# Editing a minibinder against UPF0102 protein GX138_04760

A tyrosine, set in a loop just past the end of a helix, marks one edge of this site on UPF0102 protein GX138_04760 from a Bacillota bacterium. The binder is a helical protein of 71 residues. All structures and binding outcomes here are predicted by computation, and none is measured.

Target: MKDRKSLGRYGENEAINYLENNDYIIRERNFLTPMGEIDIIAEKNNEIVFVEVKARSSFAYGEAYLSVGAKKKQKYRLMALFYIQNKFYQEPAYRFDIISILLDKRKERVVSLDHYKNAYV

Starting binder: DDDDEEEREEERKRRRIRFLRRTIRILGSAIAELGKSDPKQARILAKMKERVEDELPRVLEELAEIEEREQ

Modelled complex:
Amino acid sequence: MKDRKSLGRYGENEAINYLENNDYIIRERNFLTPMGEIDIIAEKNNEIVFVEVKARSSFAYGEAYLSVGAKKKQKYRLMALFYIQNKFYQEPAYRFDIISILLDKRKERVVSLDHYKNAYV
Amino acid sequence: DDDDEEEREEERKRRRIRFLRRTIRILGSAIAELGKSDPKQARILAKMKERVEDELPRVLEELAEIEEREQ
């Protein structure tokens, strides 16, 4: 429990650092909706970006973002809708991204970070 | 100029109407799917849908009033 929660929090912090360094503005972290939690909500170039962070400590690369199914896609769509209906009069431009992070737990450092834009197209 | 402001307001309302209608469609589909497997979640979505459905006729009426005044 502690180790998985610590890995998740560390991965989310690293994703936020990456996003801020790439000119994204962080609007929300761990935003709760009735349908679930959105890890990060960011903004760049007048586009709202809903970000899922997938943090791992395994040596297998490139695996995580390909597991998005239709039910998960609909769930994220509902969570995004909850957010934008409460915050915007008009529907904003928005997209869904995945940030996949491979961490070295022993040294608490990022081995790799991959940013997959428009992951739920 | 007042005519330009009314044109921008008209377009904002048209965009709101499109957004409300899209929201109603998405929520309706989700409620139908969830009604058997997760009725508590479906009821939460139904309350959200109801709020959107209550707003839509008000915005439609506001748009019609602007359209009556426009040249």
């Amino acid at each position: 429990m502690k180790d998985r929660k610590s890995l998740g929090r560390y991965g989310e912090n690293e994703a936020i650092n990456y996003l801020e360094n790439n000119d994204y503005i962080i609007r929300e972290r761990n935003f709760l909706t009735p349908m679930g939690e959105i890890d990060i909500i960011a903004e760049k170039n007048n586009e709202i970006v809903f970000v899922e962070v997938k943090a791992r400590s395994s040596f297998a690369y490139g695996e995580a973002y390909l597991s998005v199914g239709a039910k998960k896609k609909q769930k994220y769509r509902l969570m995004a809708l909850f957010y934008i209906q409460n915050k915007f009069y008009q529907e904003p431009a928005y997209r869904f991204d995945i940030i996949s992070i491979l961490l070295d737990k022993r040294k608490e450092r990022v081995v790799s970070l991959d940013h997959y834009k428009n992951a739920y197209v | 100029d007042d005519d330009d402001e009314e044109e921008r307001e008209e377009e904002r309302k048209r965009r709101r109407i499109r957004f409300l209608r899209r929201t109603i469609r998405i929520l309706g589909s989700a409620i139908a799917e969830l009604g058997k497997s997760d009725p508590k979640q479906a009821r939460i979505l139904a309350k959200m849908k109801e709020r959107v459905e209550d707003e839509l006729p008000r915005v439609l009426e506001e748009l019609a009033e602007i359209e009556e005044r426009e040249q």

The binder's first helix runs along the target's helix (L78, L81, Q85) to the loop holding Y89, Q90 and E91. Its second helix reaches target P34, M35 and F82. Each round tests one binder edit against the baseline, the best design so far.

## Round 1: R to K at position 16

Binder R16 hydrogen-bonds to the backbone of target F88 and Y89 and rests against Y89. With lysine, the modelled interaction gets much weaker. No reliable pose emerges, perhaps because lysine's single amine cannot bridge the loop as arginine's broad guanidinium does.

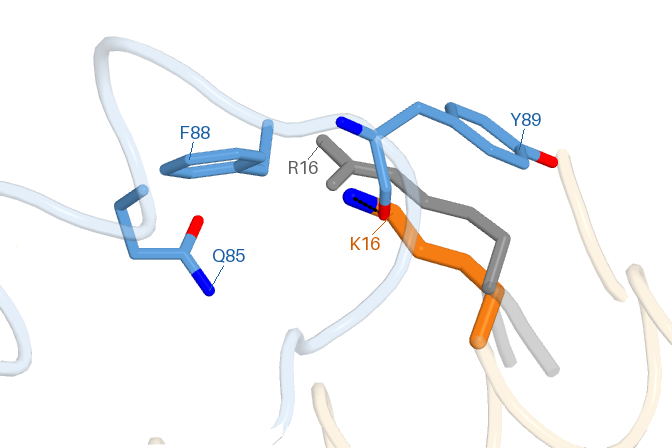
R to K at position 16 near target Q85, F88 and Y89, with the old side chain gray, the new one orange and target residues blue. Each close-up shows one of several predicted models, with close polar atoms joined by dashes; the text goes by what most predictions agree on, which may be fewer bonds.

## Round 2: M to Q at position 48

On the second helix, M48 lies against target L81, F82 and Q85. Predicted binding hardly changes. Glutamine only grazes F82, suggesting that methionine's packing is dispensable.

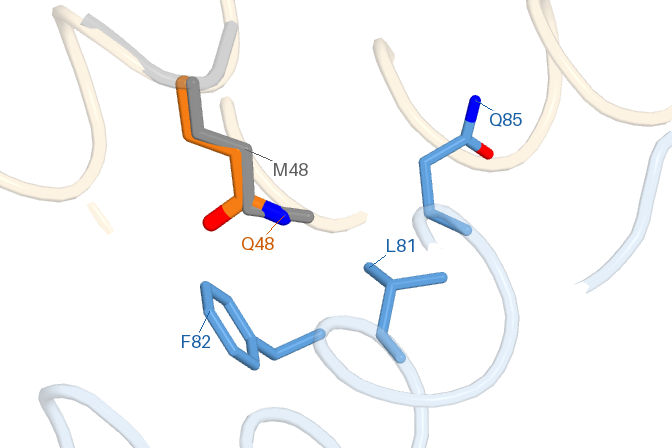
M to Q at position 48, beside target L81, F82 and Q85.

## Round 3: R to Y at position 16

An aromatic ring replaces the arginine that holds the backbone of target F88 and Y89. The modelled interaction weakens sharply. The binder has no dependable placement, plausibly because tyrosine lacks arginine's flexible reach and multiple hydrogen-bond donors.

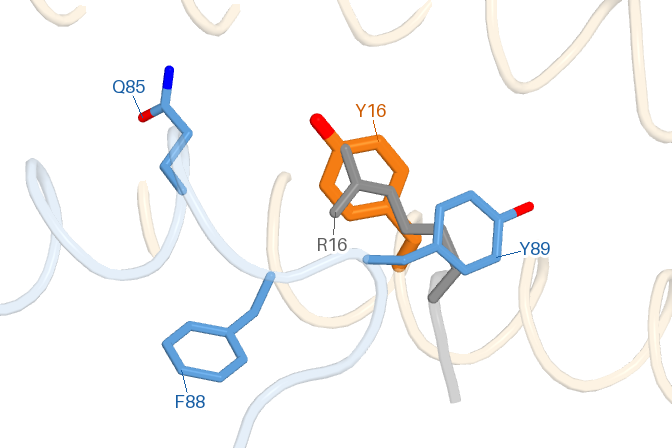
R to Y at position 16, near target Q85, F88 and Y89.

## Round 4: M to Y at position 48

Tyrosine takes methionine's place against target L81, F82 and Q85. The modelled interaction holds about level. The ring packs against F82 alone, and this position appears to tolerate quite different side chains.

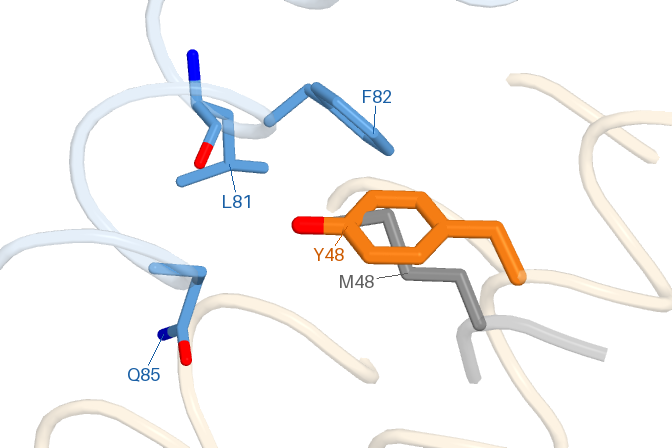
M to Y at position 48, with target L81, F82 and Q85.

## Round 5: I to L at position 26

I26, in the first helix, sits against target R77 and L81. The edit makes the modelled interaction weaker. Leucine merely brushes Q74, R77 and L81. The two residues are equal in size, so isoleucine's branch near the backbone probably fits this surface better.

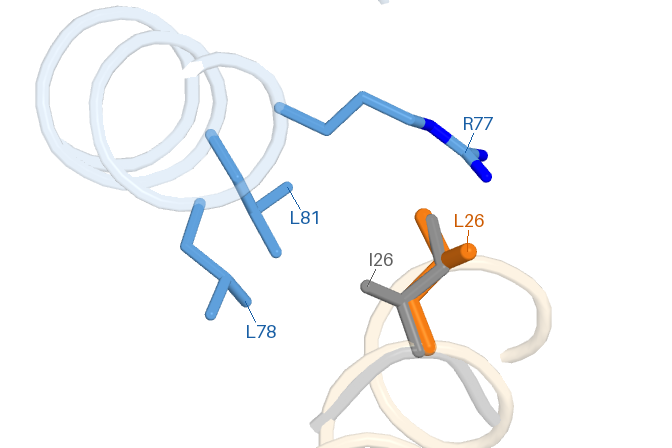
I to L at position 26, facing target R77, L78 and L81.

## Round 6: K to V at position 13

Early in the first helix, K13 makes glancing contact with target Y89. Predicted strength stays much the same. Valine is equally peripheral, and new packing between binder R22 and target E91 brings no evident benefit.

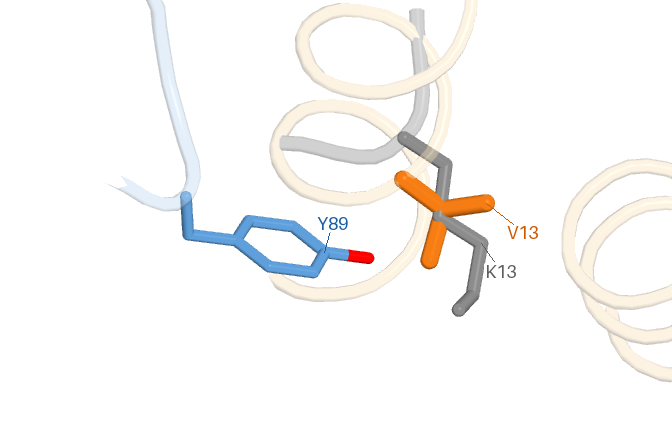
K to V at position 13, near target Y89.

## Round 7: T to N at position 23

Midway along the first helix, T23 packs against target L81 and Q85 and hydrogen-bonds to Q85. The modelled interaction becomes far weaker, and the pose is uncertain. Asparagine can also hydrogen-bond, but it probably cannot match threonine's compact pairing of a hydroxyl with a methyl group.

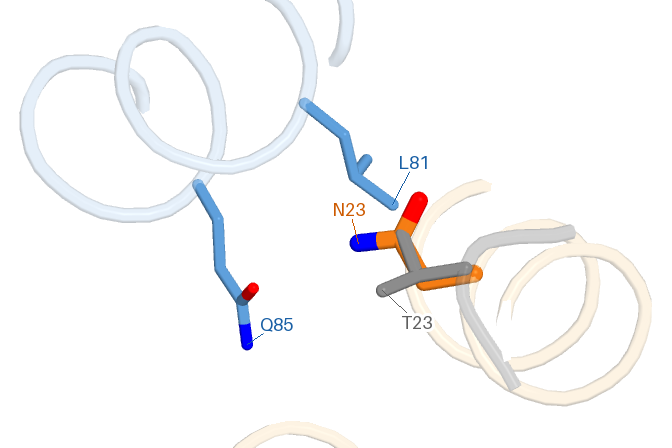
T to N at position 23, beside target L81 and Q85.

## Round 8: L to Y at position 34

Binder L34, late in the first helix, has no lasting contact with the target. With tyrosine, the modelled interaction gets stronger, and Y34 joins the baseline. The ring only skims target L78, too little to explain the gain.

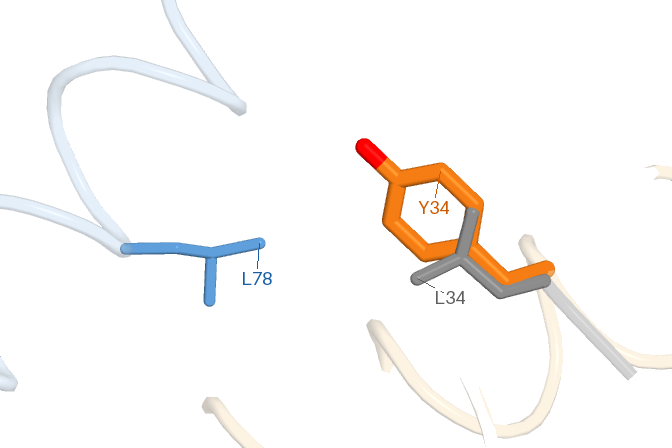
L to Y at position 34, near target L78.

## Round 9: R to K at position 22

R22, on the first helix, forms a salt bridge with target E91. The modelled interaction strengthens, so K22 is carried forward. Lysine keeps the bridge and also packs against E91, which may reflect a closer fit for its slimmer side chain.

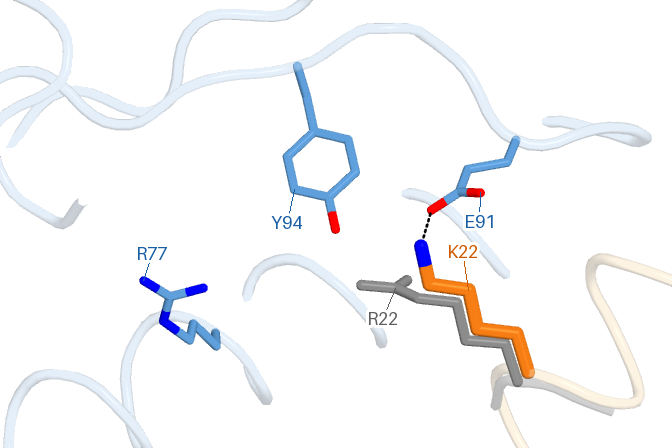
R to K at position 22, with target R77, E91 and Y94.

## Round 10: F to M at position 19

Binder F19 nestles among target I84, Q85, Q90 and E91, where helix meets loop. Methionine leaves the modelled interaction weaker. It touches the same residues, while binder T23 loses its packing on Q85 and binder V52 gains some there. A rigid, flat ring likely fills this space better than a flexible chain.

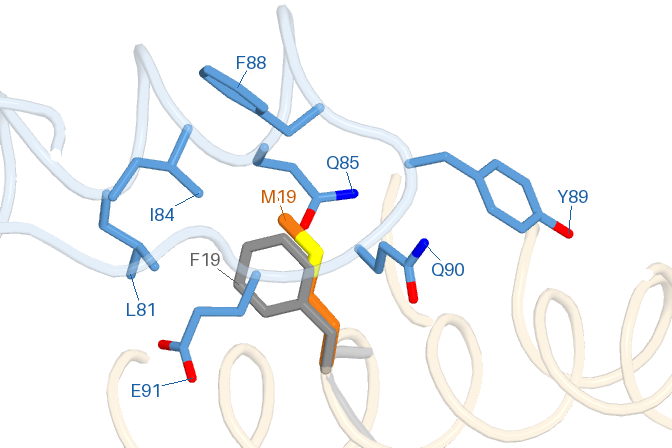
F to M at position 19, amid target L81, I84, Q85 and F88 to E91.

## Round 11: R to K at position 16

The baseline now carries Y34 and K22, and R16 still bonds to the backbone of target F88 and Y89. Predicted binding falls steeply. Lysine keeps the Y89 bond and packing, and binder I26 gains packing on target R77, but the F88 bond disappears. This baseline seems to depend on arginine's fuller hold on the loop.

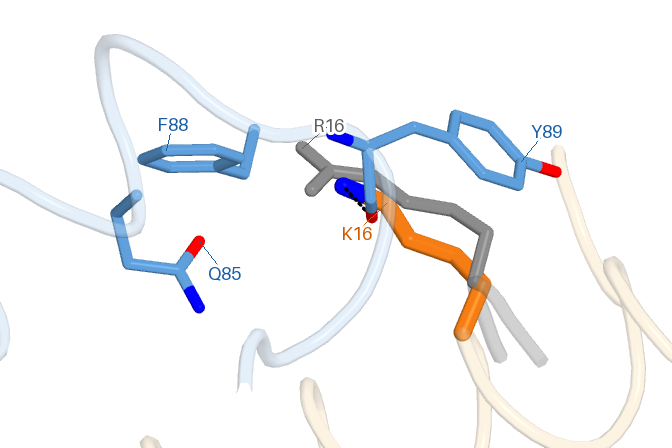
R to K at position 16, facing target Q85, F88 and Y89.

## Round 12: L to A at position 27

L27 extends from the first helix onto target L81. The modelled interaction is much weaker after this edit. Alanine makes no steady contact, presumably being too short to cover that hydrophobic patch.

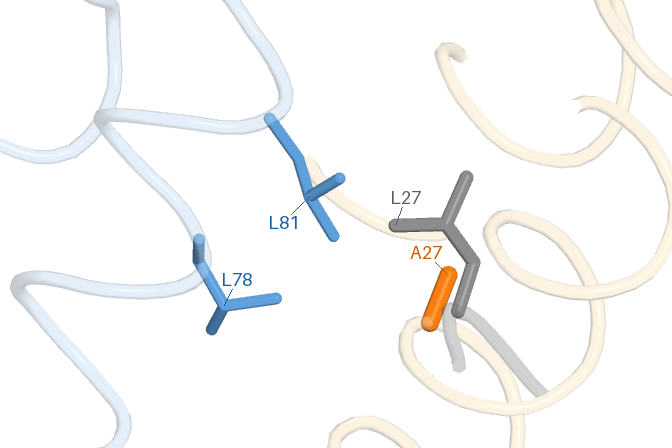
L to A at position 27, opposite target L78 and L81.

## Round 13: E to F at position 33

Binder E33 sits at the fringe, just reaching target Q74. The modelled interaction is essentially unchanged, and the baseline stands. Both F33 and binder Y34 now pack against Q74, and binder R16 adds a hydrogen bond to Q85. Extra contacts need not raise predicted affinity.

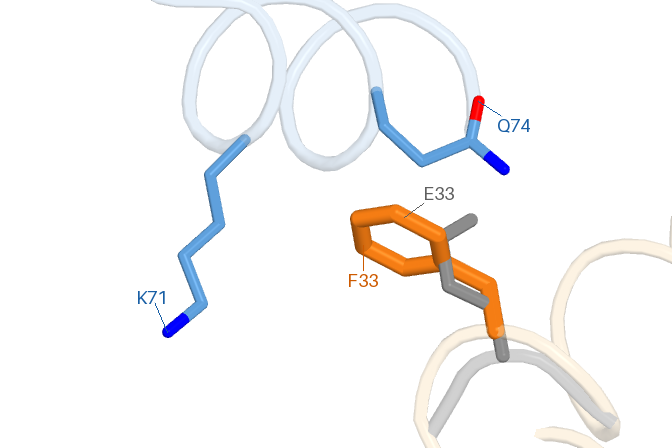
E to F at position 33, near target K71 and Q74.

## Round 14: L to N at position 20

L20, on the first helix, lightly touches target Q85. A stronger modelled interaction results, and N20 enters the baseline. Asparagine hydrogen-bonds to Q85, likely giving that polar amide a better partner than leucine's hydrocarbon.

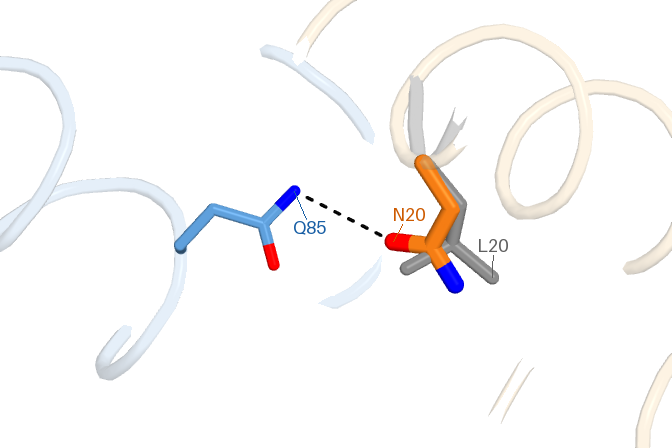
L to N at position 20, beside target Q85.

## Round 15: R to K at position 16

With N20 in place, lysine again replaces the arginine bonded to the backbone of target F88 and Y89. The modelled interaction stays about as strong, and the baseline retains R16. As in round 11, lysine keeps the Y89 contacts and loses the F88 bond. Only N20 separates the two backgrounds, so its bond to Q85 may make that loss tolerable.

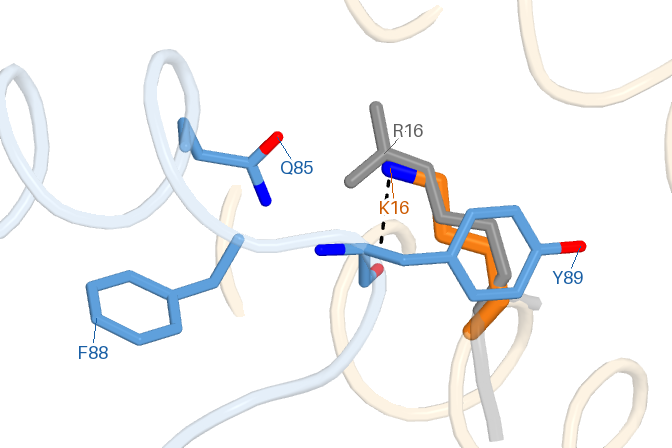
R to K at position 16, alongside target Q85, F88 and Y89.

## Round 16: R to D at position 51

R51, on the second helix, grazes target F82 and N86. Reversing its charge has little effect on predicted binding, and the edit is not kept. Aspartate makes no persistent contact, suggesting that this position contributes little.

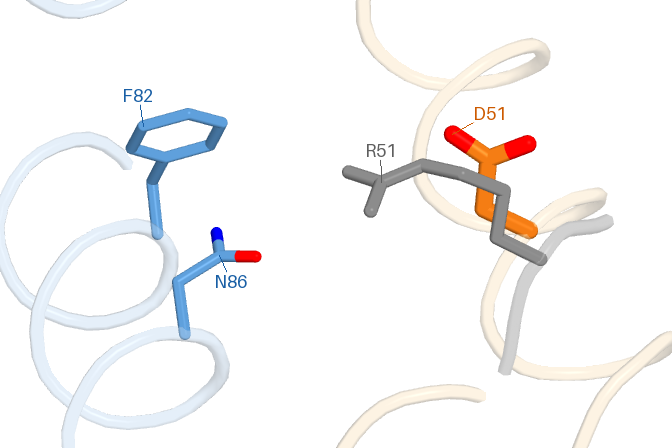
R to D at position 51, near target F82 and N86.

## What this target wants from a binder

The best design carries N20, K22 and Y34. Its modelled interaction is far stronger than the starting binder's, and its interface is confidently predicted.

Final binder: DDDDEEEREEERKRRRIRFNRKTIRILGSAIAEYGKSDPKQARILAKMKERVEDELPRVLEELAEIEEREQ

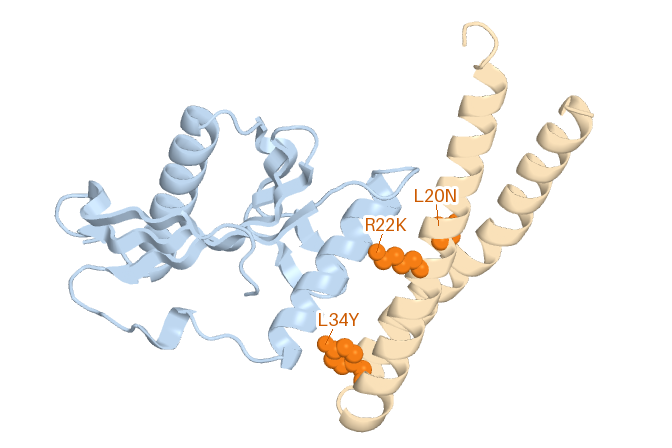
The final complex, with the target pale blue, the binder pale orange and side chains that differ from the start shown as orange spheres.

The predictions favor an interface carried by the binder's first helix. At the target's loop, they favor arginine at 16 for the F88 and Y89 backbone, phenylalanine at 19 for packing, and lysine at 22 for E91. Target Q85 suits hydrogen-bond partners, N20 and T23, while target L81 suits hydrophobic cover from I26 and L27. Tyrosine at 34 also helps, for unclear reasons.

Binder positions 13, 33, 48 and 51 tolerate the edits tried. The predictions argue against shrinking L27, putting tyrosine at 16, or assuming that similar residues are interchangeable at 19, 23 and 26. Lysine at 16 is tolerated only once N20 is present, so each edit needs judging in the design that will carry it.